The target was a thiaminase-2/PQQC domain-containing protein from Mamiellales.

Target sequence: MTASGSFVHQMATGELPREKYLRYLSQDAYFLFHFNRAYAQALRLAADVDEQRVFHELIGGVLDELKLHSAACEKWGVDVDAVEVHAASRAYVEFLESLHGKSSLELVAGMIPCMRLYAYVGRYFLTRADAGVDGIPDPRTSPYAEWFEAYGGDEMESLACRLESLLPEEIEDERAVDNYVEAIRLERDFFAAHA

Starting nanobody, numbered sequentially along the chain: QVQLVESGGGLVQAEGSLRLSCLVSGDSLEFYILGWYRQAPGKQREFVARILGERFTKYADSVRGRFTISKDNSKKTLYLQMGSLQPEDTAVYYCRLESPSDYWGQGTQVTVSS

Predicted complex (target, then binder):
């Protein structure tokens, strides 16, 4: 995910062509709409007010992401509603739609990989740039800096930790494990499609 | 391509301990789904343990409490710490990358004597 030549590495260096970034943003906006619907289902299934508050905050985070994506697309003249949905995005959305009607455990397990991956990637480049690690680009100098600042910040890390805390460290439910496994594959396919 | 190379197998007495290692060549291990499987003579390959990304694990019921899966991203190595070993744990143990792609190691023999 972070290796030289990868989608996110090209974003960090600024080498990623703007057309590819905008295509990614439009696909991500389409995805995030459905991701938020999955969080809304998780909110409906919440066992108590504390869990409701967690999903409320997570939904808010997605809405903030959508606002950033909309602003970026508007700035560069891209209509997210007119974009052709890529097969990788469709596969991921179909996975998210499949989570409706499943248990809270299955739902959360299927959603964690997205949150954790974005938080990890954002922090990976920001922290190594702060430490002065040779050969690691400083994403703050990239035209895509706000992407890294949004995902690599303490707020995103906090939200990822909050979501992860809803599952025990040992996951006994095989269906929840299967959802986690599938989501990891879908994340890799999603980013690979735009590299 | 990803290649998986197991090591650390051998002969151990019942109630003993053994630590298996699996060196993963290729990209970094972050967010990989990695696991251990085993195959006793004349039996089907069966699941032992899985680590999901950075935080989550799953164990087969037969090994829960006795085995611990872990990894070291800097050394690109997956581990299986096996304790309280019994003759029934005798098998060839395989390392597996399960997601995002599916790769298997060559296996390492563990033999537990009574």

All structures and binding effects described here came from computation rather than measurement.

## Design 1: position 52

Changing the nanobody's Leu52 to Asp, in CDR2, was predicted to be severely damaging. Leucine had rested against the target's Val177 and Tyr180, whereas the variant could not be placed reliably. A charge was probably ill suited to this hydrophobic patch.

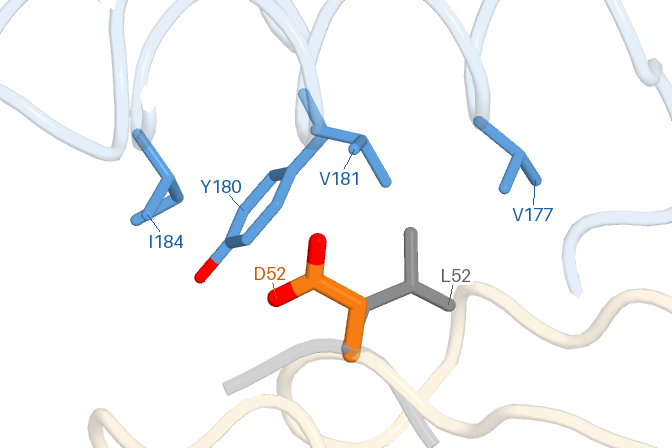
Leu52 to Asp near target Val177, Tyr180, Val181 and Ile184, with the old side chain gray, the new orange and the target's residues blue. In every panel, a dashed line is a polar contact in that particular model; the text goes by what most predictions agree on, which may be fewer bonds.

## Design 2: position 100

With Pro100 to Leu in CDR3, the nanobody was predicted to bind more weakly. Proline had lain against the target's Ile184 and Arg188; leucine kept Arg188 but traded Ile184 for Arg185. The binder's Ile33 also lost target Tyr180 and Ile184, suggesting that proline helped seat neighboring loops.

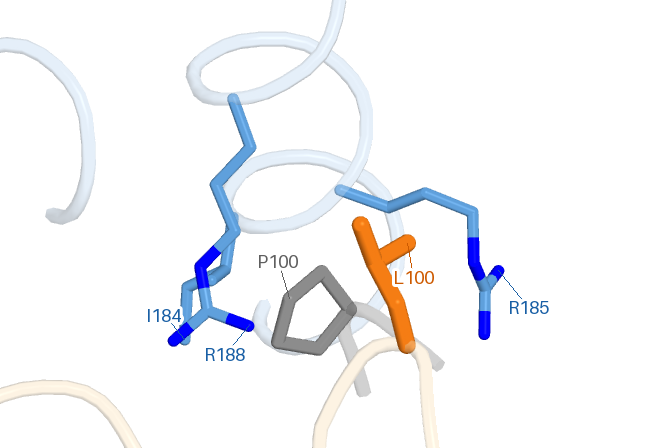
Pro100 to Leu beside target Ile184, Arg185 and Arg188.

## Design 3: position 27

Asp27 to Val, in CDR1, gave a predicted loss. Aspartate had only grazed the target's Ala3 and valine made no lasting contact, so local interactions explained little. Farther away, the binder's Ile33 and Lys58 lost contacts.

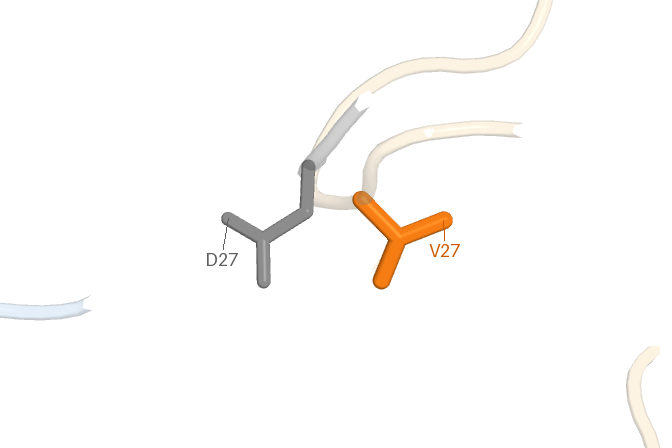
Asp27 to Val, with no target residue near enough to draw.

## Design 4: position 100

Pro100 to Ile was predicted to be very harmful. Isoleucine retained the target's Arg188 but not Ile184, and the binder's Ile33, Lys58 and Arg64 also gave up contacts. Like leucine, it apparently could not reproduce the fit of proline's rigid ring.

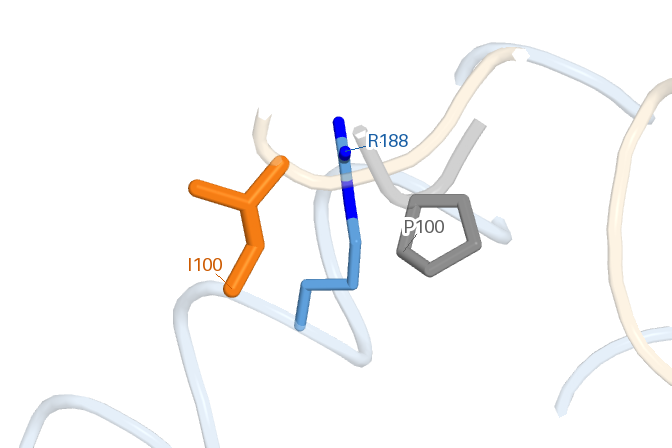
Pro100 to Ile beside target Arg188.

## Design 5: positions 31, 50 and 55

Phe31 to Tyr in CDR1, with Arg50 to Ser and Arg55 to Leu in CDR2, was far inferior by the score. Phenylalanine had contacted the target's Arg116, Leu117 and Tyr120, while the arginines had formed salt bridges with target Glu174 and Glu164, respectively. No dependable binding arrangement emerged, and no single edit could be blamed.

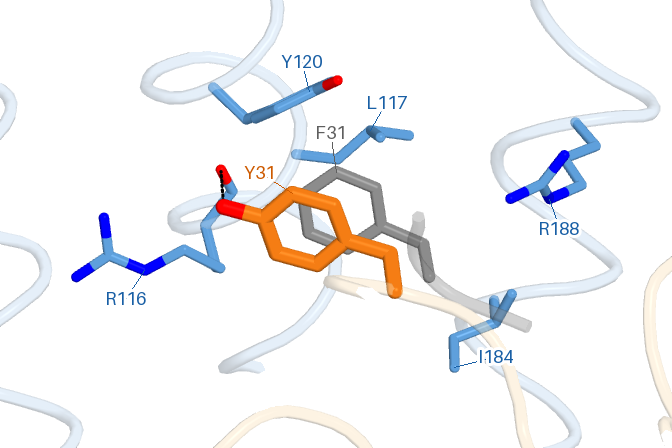
Phe31 to Tyr near target Arg116, Leu117 and Tyr120.

## Design 6: position 101

Ser101 to Trp, in CDR3, was predicted to be advantageous. Serine had made no stable contact, but tryptophan reached the target's Arg188. A broad aromatic ring pairs well with arginine's flat, charged end, which may explain the gain. This design became the current lead.

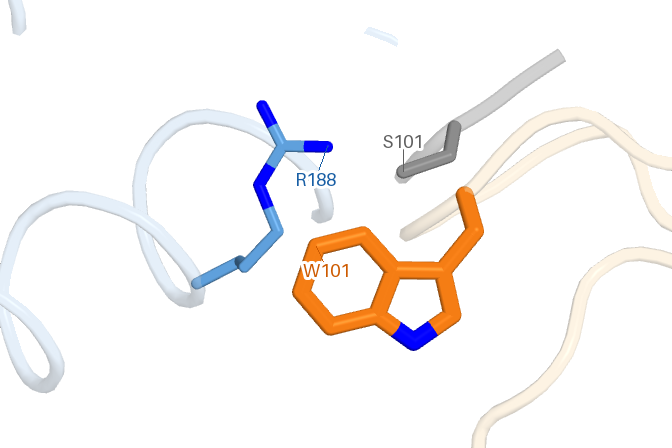
Ser101 to Trp beside target Arg188.

## Design 7: position 98

A large predicted loss followed Glu98 to Gln in CDR3. The residue's backbone hydrogen bond to the target's Arg185 disappeared, as did contacts from the binder's Phe31, Arg50 and Lys58. Since glutamine is similar in size, the negative charge may have helped hold the loop near this basic region.

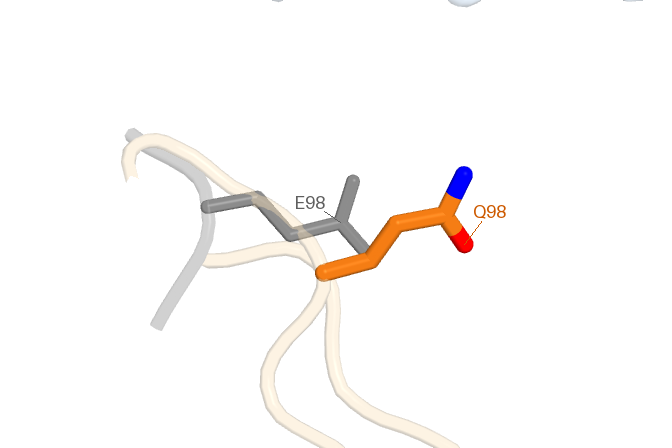
Glu98 to Gln, with no target residue near enough to draw.

## Design 8: position 53

The variant carrying Gly53 to Trp in CDR2 was predicted to bind much more weakly. Glycine had just brushed the target's Tyr180. Tryptophan reached target Arg116, Leu117, Tyr120 and Ile184, but the binder's Phe31 lost Arg116. The bulky ring probably competed for space that CDR1 already used.

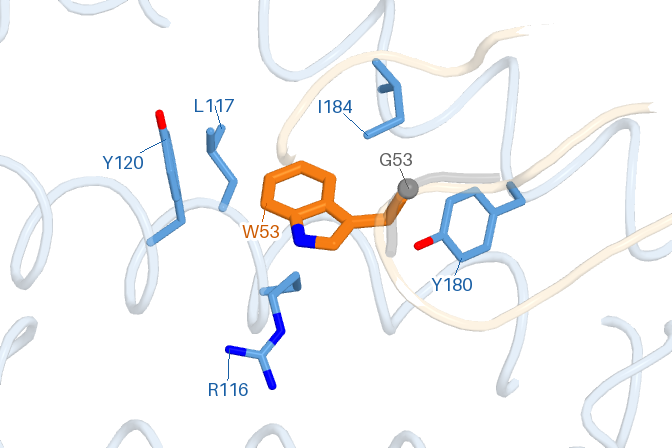
Gly53 to Trp among target Arg116, Leu117, Tyr120, Tyr180 and Ile184.

## Design 9: position 33

Ile33 to Val, in CDR1, was predicted to be helpful. Valine kept the target's Tyr180 and Val181 and released Ile184, while the binder's Phe31 and Pro100 gained contact with target Met1. The smaller side chain may have let the loops settle more comfortably. The edit joined Trp101 in the current lead.

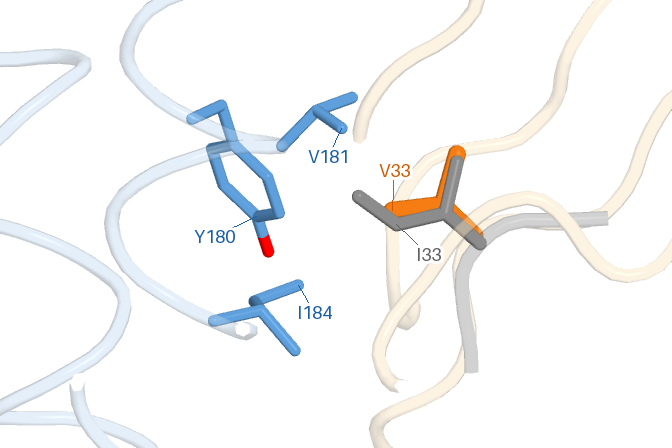
Ile33 to Val beside target Tyr180, Val181 and Ile184.

## Design 10: positions 53, 55 and 99

Gly53 to Leu and Arg55 to Thr in CDR2, with Ser99 to Gly in CDR3, proved inferior by the score. Leucine reached the target's Glu164, but threonine forfeited the salt bridge to it. Glycine exchanged serine's hydrogen bond to target Val181, and its packing against Val181 and Ile184, for a backbone bond to Arg185. Any of these changes could have contributed.

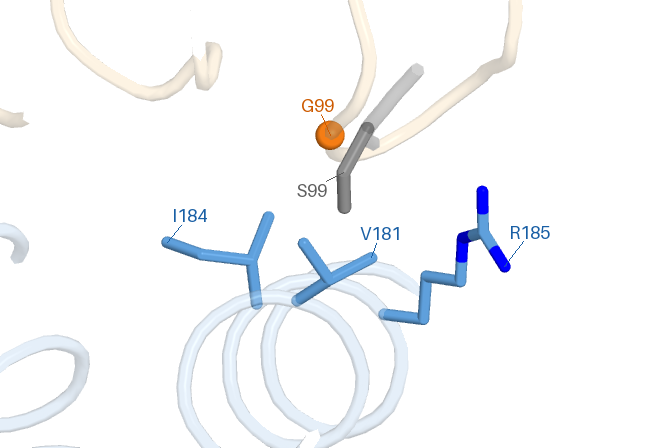
Ser99 to Gly near target Val181, Ile184 and Arg185.

## Design 11: positions 31, 55 and 99

Together, Phe31 to Tyr, Arg55 to His and Ser99 to Arg were predicted to be highly damaging. The nanobody shifted, and tyrosine left the target's Arg116 and Leu117, touching Ile184 and Arg188. Histidine held target Glu164 by a hydrogen bond instead of a salt bridge. Arginine paired with target Glu174 and Asp178, but these new bridges apparently did not offset the disruption.

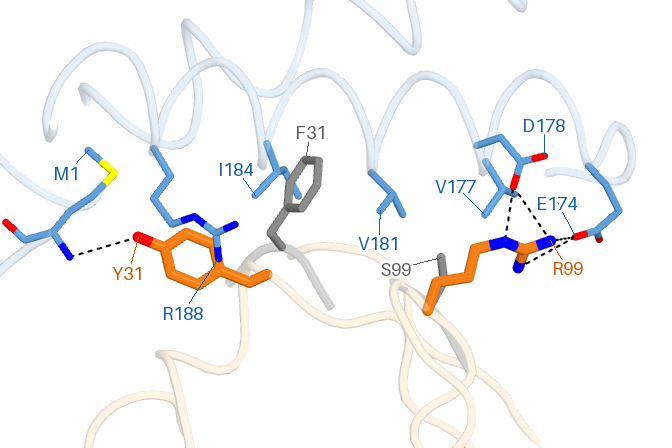
Phe31 to Tyr and Ser99 to Arg, with target Glu174, Asp178, Ile184 and Arg188.

## Design 12: position 56

Phe56 to Tyr, in CDR2, was predicted to be tolerated, with essentially no change. The ring stayed among the target's Ile112, Leu167, Pro168, Glu169, Ile171 and Tyr180, and a hydrogen bond to the Glu164 backbone replaced packing on that residue. The pocket seemed to accept either ring, and the current lead kept phenylalanine.

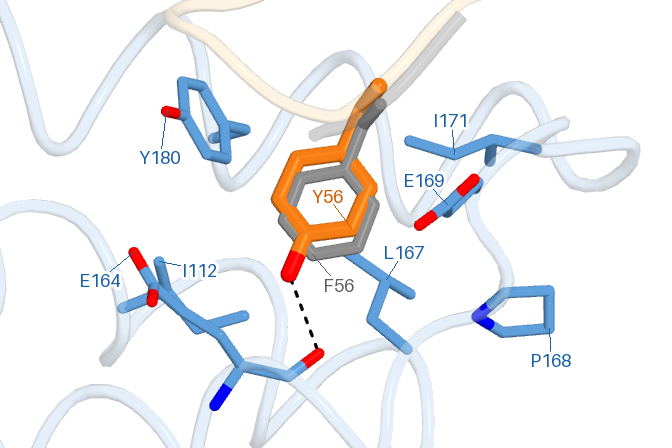
Phe56 to Tyr among target Ile112, Glu164, Leu167, Ile171 and Tyr180.

## Design 13: positions 28, 31 and 50

With Ser28 to Asp and Phe31 to Leu in CDR1, and Arg50 to Val in CDR2, the nanobody was predicted to bind more tightly. Aspartate kept serine's hydrogen bond to the target's Tyr120 and added bonds to Thr2 and the Met1 backbone. Leucine held target Arg116 and Leu117, gaining Tyr120 while releasing Met1, Pro113 and Ile184. Valine only skimmed target Val177, where arginine had packed, and the binder's Glu30 gained a salt bridge to target Arg123.

A better-anchored CDR1 was a plausible explanation, although no edit was tested alone. All three entered the current lead.

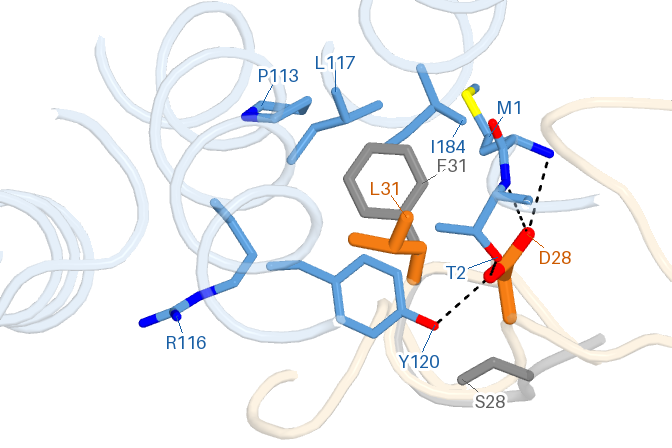
Phe31 to Leu and Ser28 to Asp, with target Met1, Thr2, Arg116, Leu117 and Tyr120.

## Design 14: positions 50, 59 and 100

Val50 to Pro and Tyr59 to Ser in CDR2, plus Pro100 to Phe, produced a steep predicted loss. The new proline rested on the target's Val177, but serine lost tyrosine's contact with Glu170. Phenylalanine kept target Arg188 while leaving Ile184 for Met1 and Leu117. The nanobody moved and its Asp28 hydrogen bonds broke, with no one edit clearly responsible.

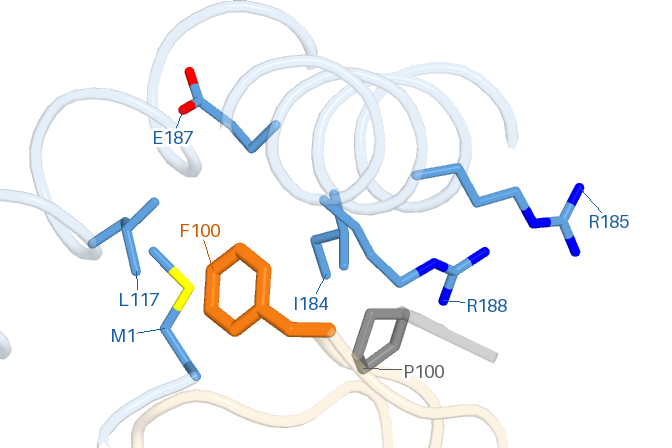
Pro100 to Phe near target Met1, Leu117, Ile184 and Arg188.

## Design 15: position 100

Pro100 to Ala was predicted to be harmful. Alanine lost the target's Ile184 and Arg188, only grazing Arg185, and the binder's neighboring Ser99 lost its hold too. Since smaller and larger replacements both fared worse, proline's shape and rigidity probably mattered more than size.

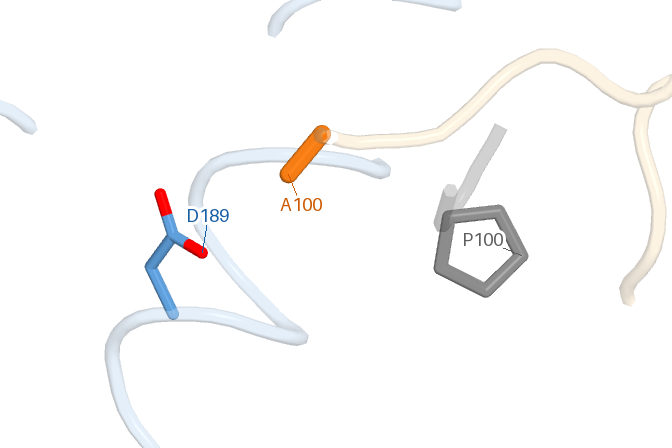
Pro100 to Ala near target Asp189.

## Design 16: positions 31, 56 and 99

The combination of Leu31 to Phe, Phe56 to Met and Ser99 to Tyr was predicted to bind far more weakly. The nanobody shifted, and phenylalanine retained only the target's Arg116. Methionine kept target Ile171 and Tyr180 and gained Val177, but lost the rest of the pocket. Tyrosine abandoned target Val181, reaching toward Pro113 and Leu117. An underfilled pocket and a crowded CDR3 may both have contributed.

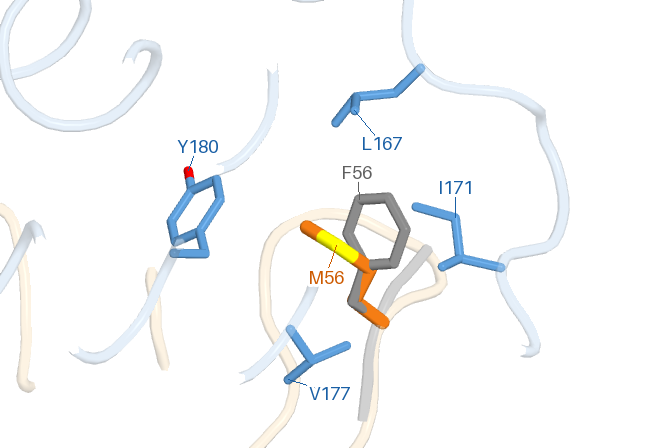
Phe56 to Met near target Leu167, Ile171, Val177 and Tyr180.

## What the predictions favored

Design 13 was the best overall, far superior to the start by the score and with a confidently modelled interface. It carried Ser28 to Asp, Phe31 to Leu, Ile33 to Val, Arg50 to Val and Ser101 to Trp.

Final sequence: QVQLVESGGGLVQAEGSLRLSCLVSGDDLELYVLGWYRQAPGKQREFVAVILGERFTKYADSVRGRFTISKDNSKKTLYLQMGSLQPEDTAVYYCRLESPWDYWGQGTQVTVSS

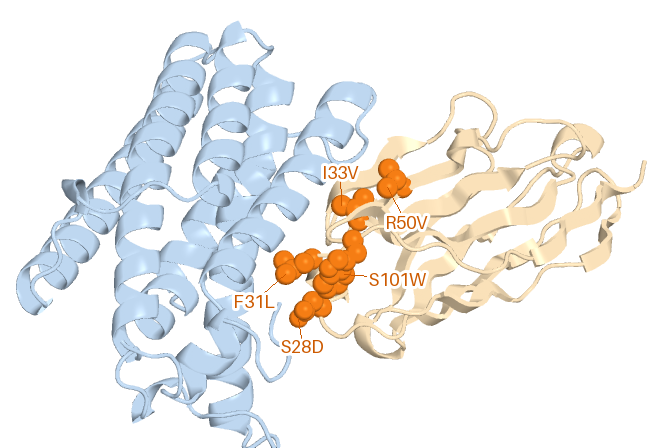
The final complex, with the target pale blue, the nanobody pale orange and the edited side chains as orange spheres.

The predictions favored moderately sized hydrophobic residues against the target's helices: the binder's Leu31 at target Leu117 and Tyr120, and its Val33 and Leu52 along target Val177, Tyr180 and Val181. An aromatic ring at binder position 56 suited the pocket between target Ile112, Leu167 and Ile171. In CDR3, they favored Glu98 near target Arg185, a small Ser99 at Val181, and Pro100 and Trp101 against Arg188. Around this core, the binder's Asp28 bonded to the target's N-terminus and Tyr120, while its Glu30 and Arg55 paired with target Arg123 and Glu164.

The predictions disfavored a negative charge at binder position 52, bulk at 53, neutralizing Glu98, and replacing Asp27 with valine or Pro100 with any residue tried. Designs that changed Arg55 or Ser99 also fared worse, though always alongside other edits.